Designing an antibody against a YafQ family toxin

The target is a type II toxin-antitoxin system YafQ family toxin from Bacteroidota: MTPLRKSETETPLHTNLSTIFYQASAVKYRIETPASFTKALKRCLKRGLKYENFEYVVKMLAKSGNLPPKYRQHKLSGKYDGLWECHIQPDWLLIWRQDDEKLVLVMINTGSHSDLF

The starting binder is an antibody Fv, with each chain numbered sequentially: VH: QVQLVQSGAEVKKPGASVKVSCETSGYLFFIQSISWVRQAPGHGLEWMGWIVVLVGLPNYAQKLQGRVTMTTDTSTSTAYMELRSLRSDDTAVYYCARLFPGPDLKSYWGQGTLVTVSS VL: DIQMTQSPSSVSASVGDRVTITCRASQGIDNELAWFQHKPGKAPKLLIYAASNLDSGVPSRFSGSGSGTDFTLTISSLQPEDFATYYCQQSKSDRRTFGQGTRLEIK

Predicted starting complex, target first:
């Protein structure tokens, strides 16, 4: 975040940033997206899956680490033991690692069930 | 509040190019999709395209394919729209927007940038 | 691209009136339809997304309905601040399109 709201009256970019009345969403987690994840995501988008659904899910995860029940957030076992999964939409899964000590979510993989399992 | 601040008005000659900037505030710029919309005088809103920042993947209106380029710079949290080979009917107010409606999220628009194309 | 046709092109109405604006898509778009309000000199404002959901902070006198190809925006009791141009937009396709607009004028 720029010094937008915490130093909004006196910084060098004052007129553009400090005149913005910014109500920051409380963001609990930093999001990391390794190259392997962005490759998988790009494949999903080229299939016509709607990015807005992914964007909403990730913003909600960054905010609190939790999703509404319709996304069926849960821990995985087996291949992805210890990782989290949710359903962005029918047949579009998101898998991430959650580190509650460092407050970071690492996006691991995304795709259909057959892509991931 | 999230805000989008656009670059100032521009006057261009036919055949030139224009590049409008859209500086955003907020932590998660790299996850966002940025849309561009314009309105010519006496006309309705025209969707120009959008760009998914994370993967650098734009989608352009068919009418504008080949003349428009949308890019981003994550170091400055800024989106850009460049329109080339300008014509008089490209005179319009150009808007950037973040549109992600849903529970607990709001959509936001820039203030608009007037681009005038005249001889 | 999916064509969006709004009706009527303009409406003259008085404060307190019920106003209905329609939007027709050239092919099915399920519920992937938004309504925007646009006043001169201001940025457009999202009113309704997914055909019927009010955006945060939008007054309850606005409502949307429809699915498939036929959609309706209704203002149940017109207020002075509602005089504006209204646009529908489909998001079924990645290449979104707006309707031509409906201008709502006082009288």
């Amino acid at each position: 975040m720029t010094p937008l709201r915490k130093s909004e009256t006196e910084t060098p970019l004052h007129t553009n940033l400090s005149t913005i009345f910014y109500q920051a969403s409380a963001v609990k987690y930093r999001i990391e997206t390794p190259a392997s994840f962005t490759k998988a995501l790009k494949r999903c988008l080229k299939r016509g899956l709607k990015y807005e659904n992914f964007e909403y899910v990730v913003k909600m995860l960054a905010k609190s680490g939790n999703l509404p029940p319709k996304y069926r957030q849960h821990k995985l076992s087996g291949k992805y033991d210890g990782l989290w999964e949710c359903h962005i939409q029918p047949d579009w899964l998101l898998i991430w690692r959650q580190d509650d000590e460092k407050l970071v979510l690492v996006m691991i993989n995304t795709g259909s069930h057959s892509d991931l399992f | 509040q999230v805000q989008l601040v656009q670059s100032g008005a521009e006057v261009k000659k036919p055949g030139a190019s224009v590049k409008v900037s859209c500086e955003t505030s907020g932590y998660l710029f790299f996850i966002q999709s940025i849309s561009w919309v314009r309105q010519a005088p006496g006309h309705g809103l025209e969707w120009m395209g959008w760009i998914v920042v994370l993967v650098g993947l734009p989608n352009y209106a068919q009418k504008l394919q080949g003349r428009v380029t949308m890019t981003t710079d994550t170091s400055t949290s800024t989106a850009y729209m460049e329109l080339r080979s300008l014509r008089s009917d490209d005179t319009a107010v150009y808007y950037c927007a973040r549109l992600f409606p849903g529970p607990d999220l709001k959509s936001y628009w820039g203030q608009g940038t007037l681009v005038t194309v005249s001889s | 691209d999916i064509q969006m046709t709004q009706s009527p092109s303009s409406v003259s109405a008085s404060v307190g009136d019920r106003v209905t604006i329609t939007c027709r898509a050239s092919q099915g778009i399920d519920n992937e339809l938004a309504w925007f309000q646009h006043k001169p000199g201001k940025a457009p404002k999202l009113l309704i997304y997914a055909a019927s959901n009010l955006d945060s902070g939008v007054p309850s006198r606005f409502s949307g309905s429809g699915s498939g190809t036929d959609f309706t925006l209704t203002i149940s009791s017109l207020q002075p601040e509602d005089f504006a141009t209204y646009y529908c937009q489909q998001s079924k396709s990645d290449r979104r399109t707006f309707g031509q607009g409906t201008r709502l004028e006082i009288k």

The site is largely helical. Target Leu41, Leu45, Tyr51 and Phe54 offer hydrophobic surface near the second heavy-chain loop, while target Lys50, Glu52, Glu55 and Lys59 offer mixed charges. All structures and binding effects here are computed, not measured. The starting design serves as the first running best.

Q: What do heavy-chain Gly102Lys and Leu105Glu do?

A: Together they are expected to help. Gly102 only grazes target Tyr56, whereas lysine lies against target Glu52, Asn53 and Tyr56 and hydrogen-bonds to Asn53. Glu105 keeps leucine's contact with Tyr56 and adds a salt bridge to target Lys59. The pose shifts, and either mutation could be responsible for the gain. This candidate becomes the running best.

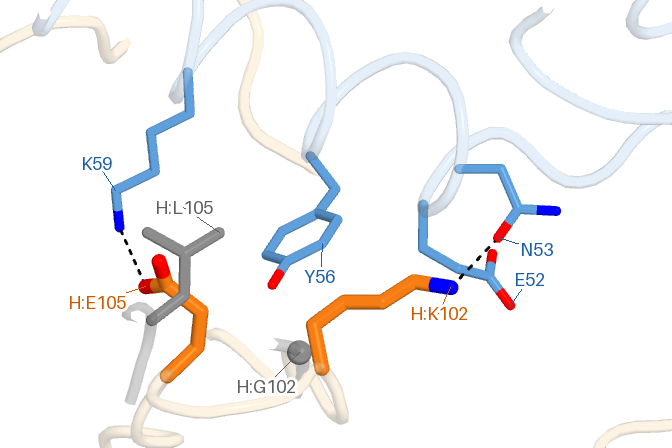
Heavy-chain Gly102Lys and Leu105Glu, with old side chains gray, new ones orange, and target Glu52, Asn53, Tyr56 and Lys59 blue. Dashes in these pictures mark polar contacts in a single prediction; some don't hold up in repeat predictions, and the text doesn't count them.

Q: How do heavy-chain Tyr27Lys and Phe100Val fare?

A: Computed binding is about the same, so neither is kept. Lys27 touches target Val27 as tyrosine does. Val100 gives up phenylalanine's packing on target Glu52, Glu55, Tyr56 and Lys59, only brushing Glu55. The contacts do not explain why this costs so little.

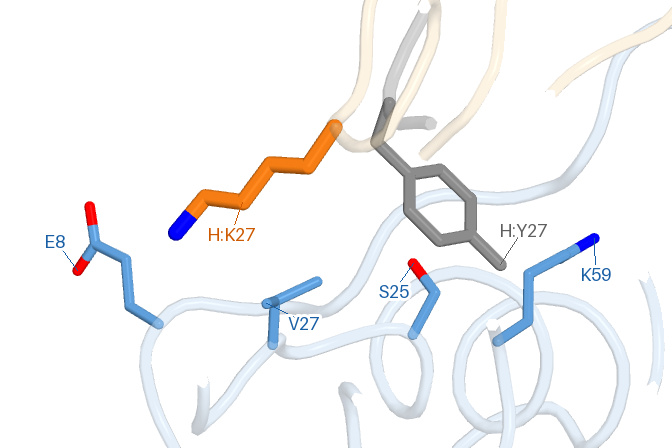
Heavy-chain Tyr27Lys near target Ser25 and Val27.

Q: What happens with heavy-chain Leu54Met?

A: Predicted binding hardly moves, and leucine stays. Methionine retains contact with target Thr33, Thr38 and Phe54 but loses Leu41. A flexible hydrophobic side chain of similar size seems an adequate substitute.

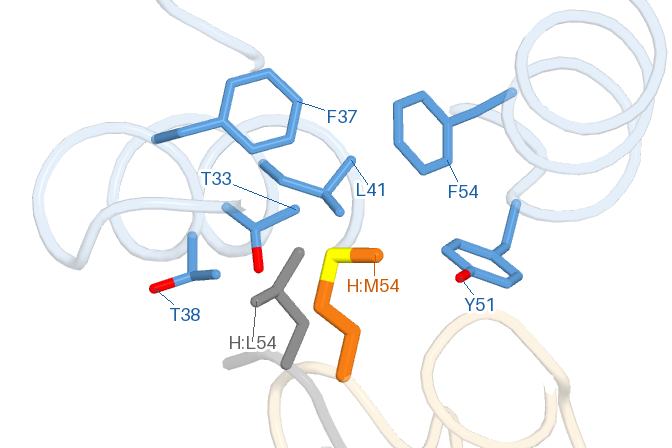
Heavy-chain Leu54Met among target Thr33, Thr38, Leu41 and Phe54.

Q: What about heavy-chain Ile31Tyr with Pro103Val?

A: This candidate is expected to be a much weaker binder and is dropped. Tyr31 keeps the backbone hydrogen bond to target Tyr51 but rests on target Ile31 instead of Val58. Val103 still contacts target Tyr56, without proline's backbone hydrogen bond. The pose shifts, bringing heavy-chain Glu105 near the like charge of target Glu55. Added bulk or lost loop rigidity could be to blame.

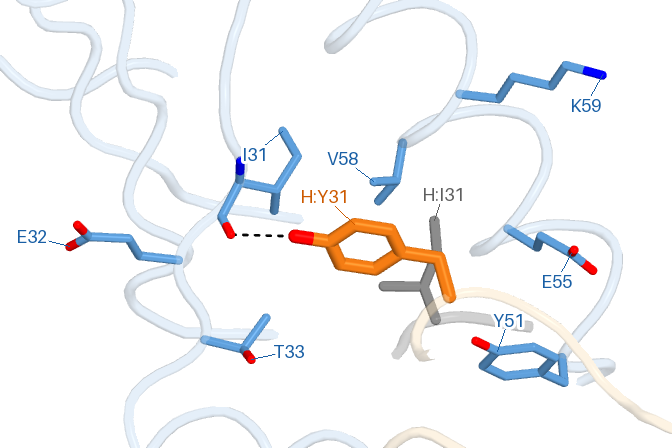
Heavy-chain Ile31Tyr with target Ile31, Tyr51 and Val58.

Q: What follows from heavy-chain Val55Lys and light-chain Ser91Val?

A: Computed binding goes down sharply, and both are discarded. In the running best, Val55 sits against target Leu41 and Lys42, and Ser91 makes a backbone hydrogen bond to target Lys50. The candidate cannot be placed reliably, so its contacts are unknown. A lysine beside Lys42 could be repelled, though the light-chain mutation may also matter.

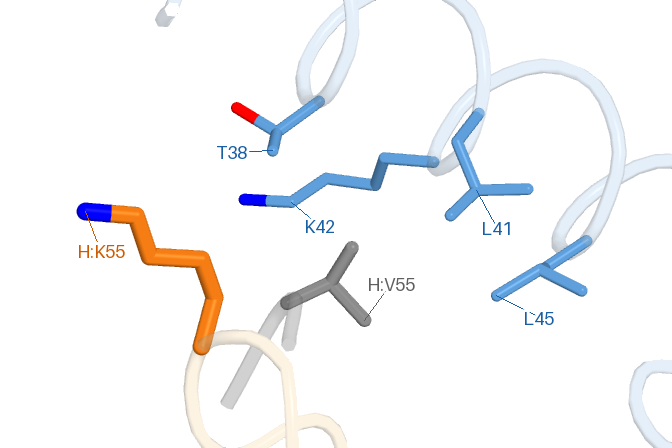
Heavy-chain Val55Lys, overlaid on the running best's pose, near target Leu41 and Lys42.

Q: How do heavy-chain Gln32Asn and Leu57Gln compare?

A: They are expected to make little difference and are not kept. Gln32 skims target Tyr51 and Glu55, while Asn32 hydrogen-bonds to target Lys59. Heavy-chain Glu105 loses its salt bridge to that lysine, so one interaction may simply replace another. Position 57 touches target Lys42 lightly either way.

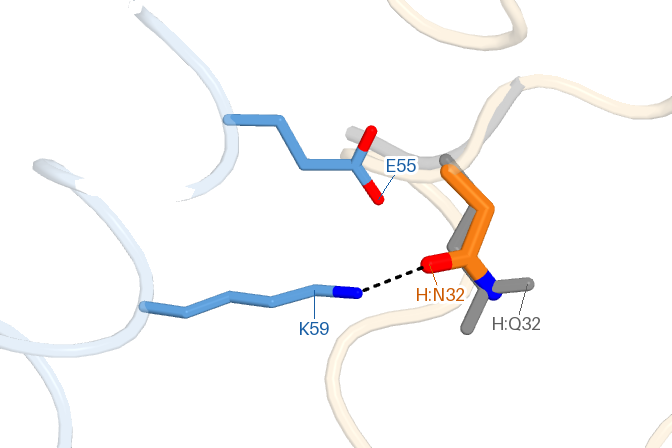
Heavy-chain Gln32Asn with target Glu55 and Lys59.

Q: What does heavy-chain Phe100Ser do?

A: It is expected to hurt, so phenylalanine stays. Serine makes no lasting contact where the ring covers target Glu52, Glu55, Tyr56 and Lys59. The pose shifts, and heavy-chain Lys102 and Pro103 lose packing too. Since the valine candidate holds level, polarity may matter here as well as size.

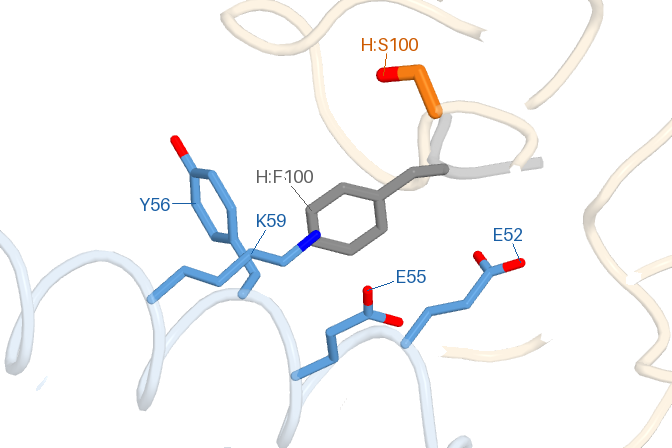
Heavy-chain Phe100Ser facing target Glu52, Glu55, Tyr56 and Lys59.

Q: What is the effect of heavy-chain Leu54Tyr with light-chain Lys92Asp?

A: Computed binding goes far down, and the pair is set aside. Tyr54 hydrogen-bonds to target Thr33 but loses leucine's contacts with target Thr38, Leu41 and Phe54, and the pose moves. Asp92 loses the backbone hydrogen bond to target Lys50. The ring may fit poorly where leucine and methionine both sit, although this candidate cannot separate the two mutations.

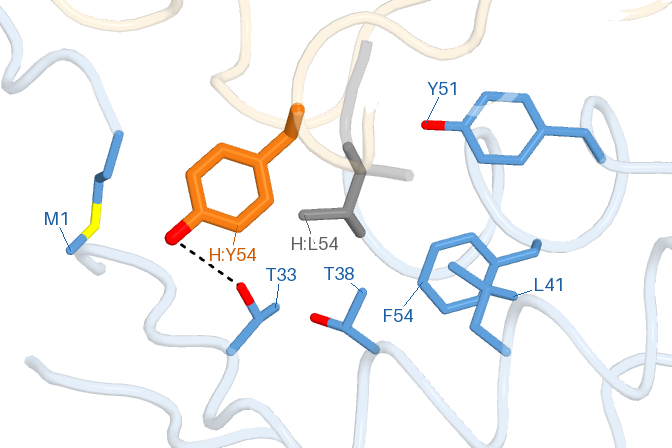
Heavy-chain Leu54Tyr among target Thr33, Thr38, Leu41 and Phe54.

Q: How does heavy-chain Ser33Asp fare?

A: It is expected to hurt badly and is not kept. Serine lightly touches target Tyr51 and Glu55. Aspartate presses against Tyr51 but brings a negative charge close to target Glu52 and Glu55. Repulsion probably explains both the loss and the shifted pose.

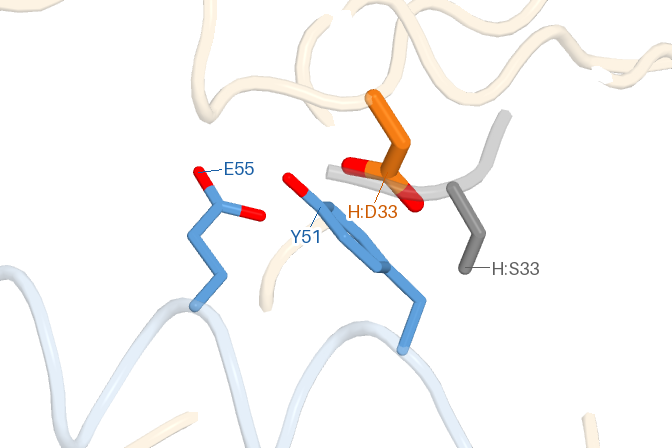
Heavy-chain Ser33Asp beside target Tyr51 and Glu55.

Q: What comes of heavy-chain Val52Pro?

A: Computed binding stays roughly level, and valine remains. Both small nonpolar residues lie against target Tyr51. Heavy-chain Leu54 loses target Thr38 and Leu41 while heavy-chain Val55 gains target Leu45, perhaps an even trade.

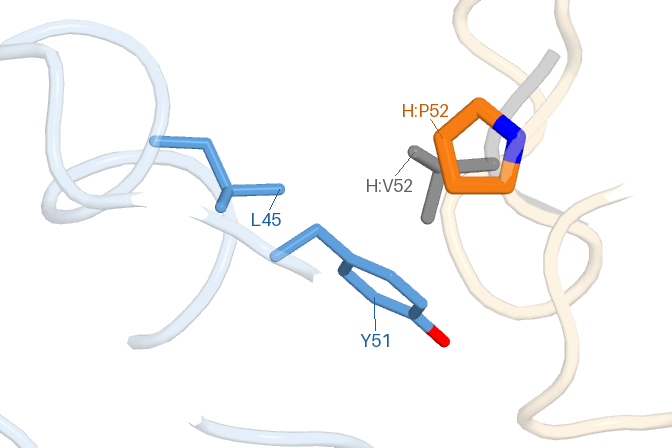
Heavy-chain Val52Pro near target Leu45 and Tyr51.

Q: What about heavy-chain Phe100Tyr?

A: The candidate is expected to be a weaker binder and is dropped. Tyrosine keeps phenylalanine's packing on target Glu52 but not on Glu55, Tyr56 or Lys59. Taken with serine and valine, this suggests that the position prefers a side chain without a hydroxyl.

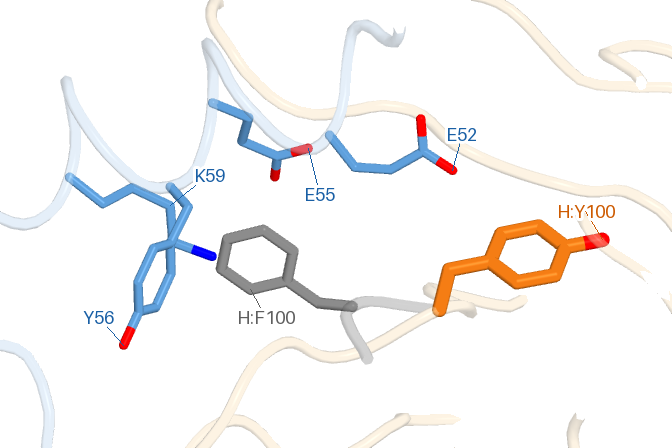
Heavy-chain Phe100Tyr facing target Glu52, Glu55, Tyr56 and Lys59.

Q: What do heavy-chain Pro101Tyr and Asp104Gly do?

A: Computed binding goes up, making this the running best. Neither old residue has a stable target contact, Tyr101 only grazes target Glu52, and Gly104 makes no lasting contact. Direct contacts therefore explain little. A freer loop, or less negative charge facing a partly acidic site, might contribute.

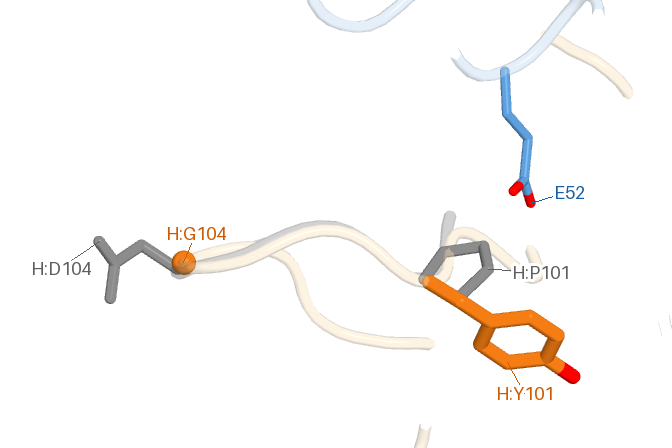
Heavy-chain Pro101Tyr and Asp104Gly with target Glu52.

Q: How do heavy-chain Ile31Thr and Gln32Lys fare?

A: The pair is expected to hurt and is discarded. Thr31 retains the backbone hydrogen bond to target Tyr51 but loses isoleucine's packing on target Glu55 and Val58. Lys32 turns a faint contact with Glu55 into a salt bridge. The pose shifts, however, and heavy-chain Phe30 leaves target Ile31. The new charge pair apparently does not repay the lost packing.

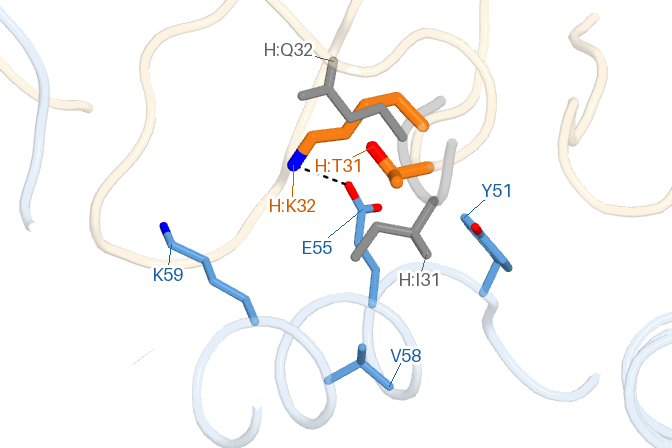
Heavy-chain Ile31Thr and Gln32Lys with target Tyr51, Glu55 and Val58.

Q: What happens with heavy-chain Arg98Tyr and light-chain Lys92Asp?

A: Predicted binding is essentially unchanged, so neither is carried forward. Arg98 forms a salt bridge with target Glu55 but sits near the positive target Lys59, whereas tyrosine hydrogen-bonds to both. Asp92 replaces a faint contact with target Lys50 with a salt bridge and a backbone hydrogen bond. Its tolerance here hints that heavy-chain Leu54Tyr drives the loss when those two are paired.

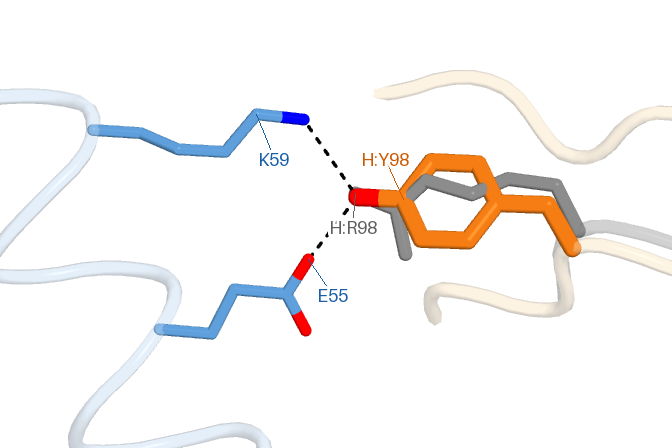
Heavy-chain Arg98Tyr with target Glu55 and Lys59.

Q: What does light-chain Lys92Tyr do?

A: It is expected neither to help nor to hurt appreciably, and lysine stays. Tyrosine makes a backbone hydrogen bond to target Lys50, which Lys92 only brushes. Such a bond needs no particular side chain, which may explain the tolerance.

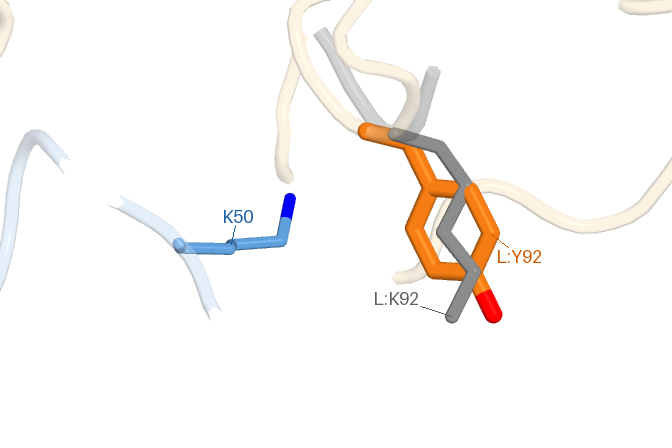
Light-chain Lys92Tyr beside target Lys50.

Q: What is the effect of heavy-chain Gln32Ser?

A: This candidate is expected to be a stronger binder and becomes the running best. Serine, like glutamine, only skims target Tyr51 and Glu55. The pose shifts, however, and heavy-chain Tyr101 gains a backbone hydrogen bond to target Glu52, while heavy-chain Tyr27 leaves target Val27. The smaller side chain may let neighboring loops settle better.

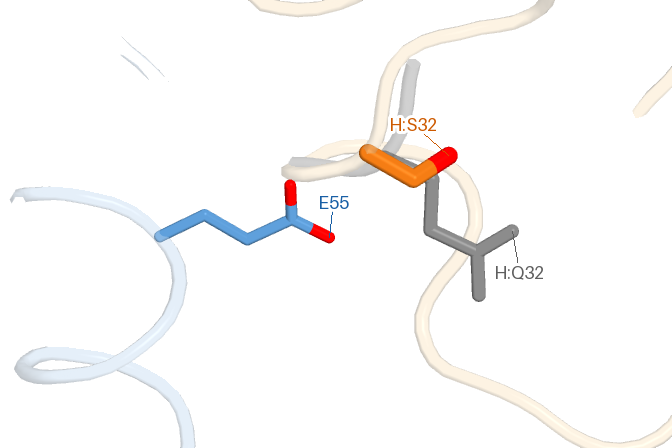
Heavy-chain Gln32Ser near target Glu55.

The overall best carries heavy-chain Gln32Ser, Pro101Tyr, Gly102Lys, Asp104Gly and Leu105Glu, and is expected to be a much stronger binder than the start: VH: QVQLVQSGAEVKKPGASVKVSCETSGYLFFISSISWVRQAPGHGLEWMGWIVVLVGLPNYAQKLQGRVTMTTDTSTSTAYMELRSLRSDDTAVYYCARLFYKPGEKSYWGQGTLVTVSS VL: DIQMTQSPSSVSASVGDRVTITCRASQGIDNELAWFQHKPGKAPKLLIYAASNLDSGVPSRFSGSGSGTDFTLTISSLQPEDFATYYCQQSKSDRRTFGQGTRLEIK

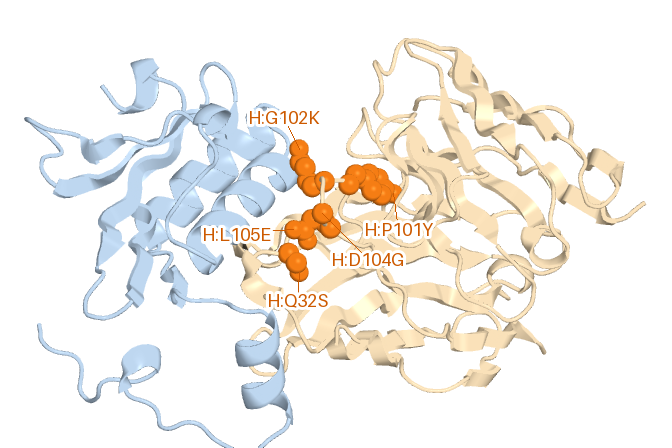
The final complex, with the target pale blue, the binder pale orange, and side chains that differ from the start as orange spheres.

Against this target, the predictions favor nonpolar residues at heavy-chain 52, 54 and 55, covering the patch around target Leu41, Leu45, Tyr51 and Phe54, with leucine or methionine at 54. They favor keeping heavy-chain Ile31 against target Val58, a small serine at 32 and an uncharged residue at 33.

In the third heavy-chain loop, they favor Phe100 across target Glu52, Glu55, Tyr56 and Lys59, along with two pairs tested only as pairs: Tyr101 with Gly104, and Lys102 with Glu105, which reach target Asn53 and Lys59 respectively. Light-chain Glu32 and Arg96 keep their salt bridges to target Lys50 and Glu52 in the final model, while light-chain 92 appears permissive.

The clearest things the predictions disfavor are aspartate at heavy-chain 33 and serine or tyrosine at heavy-chain 100. Tyrosine or threonine at heavy-chain 31, tyrosine at 54 and lysine at 55 are also suspect, though each is seen only alongside another mutation.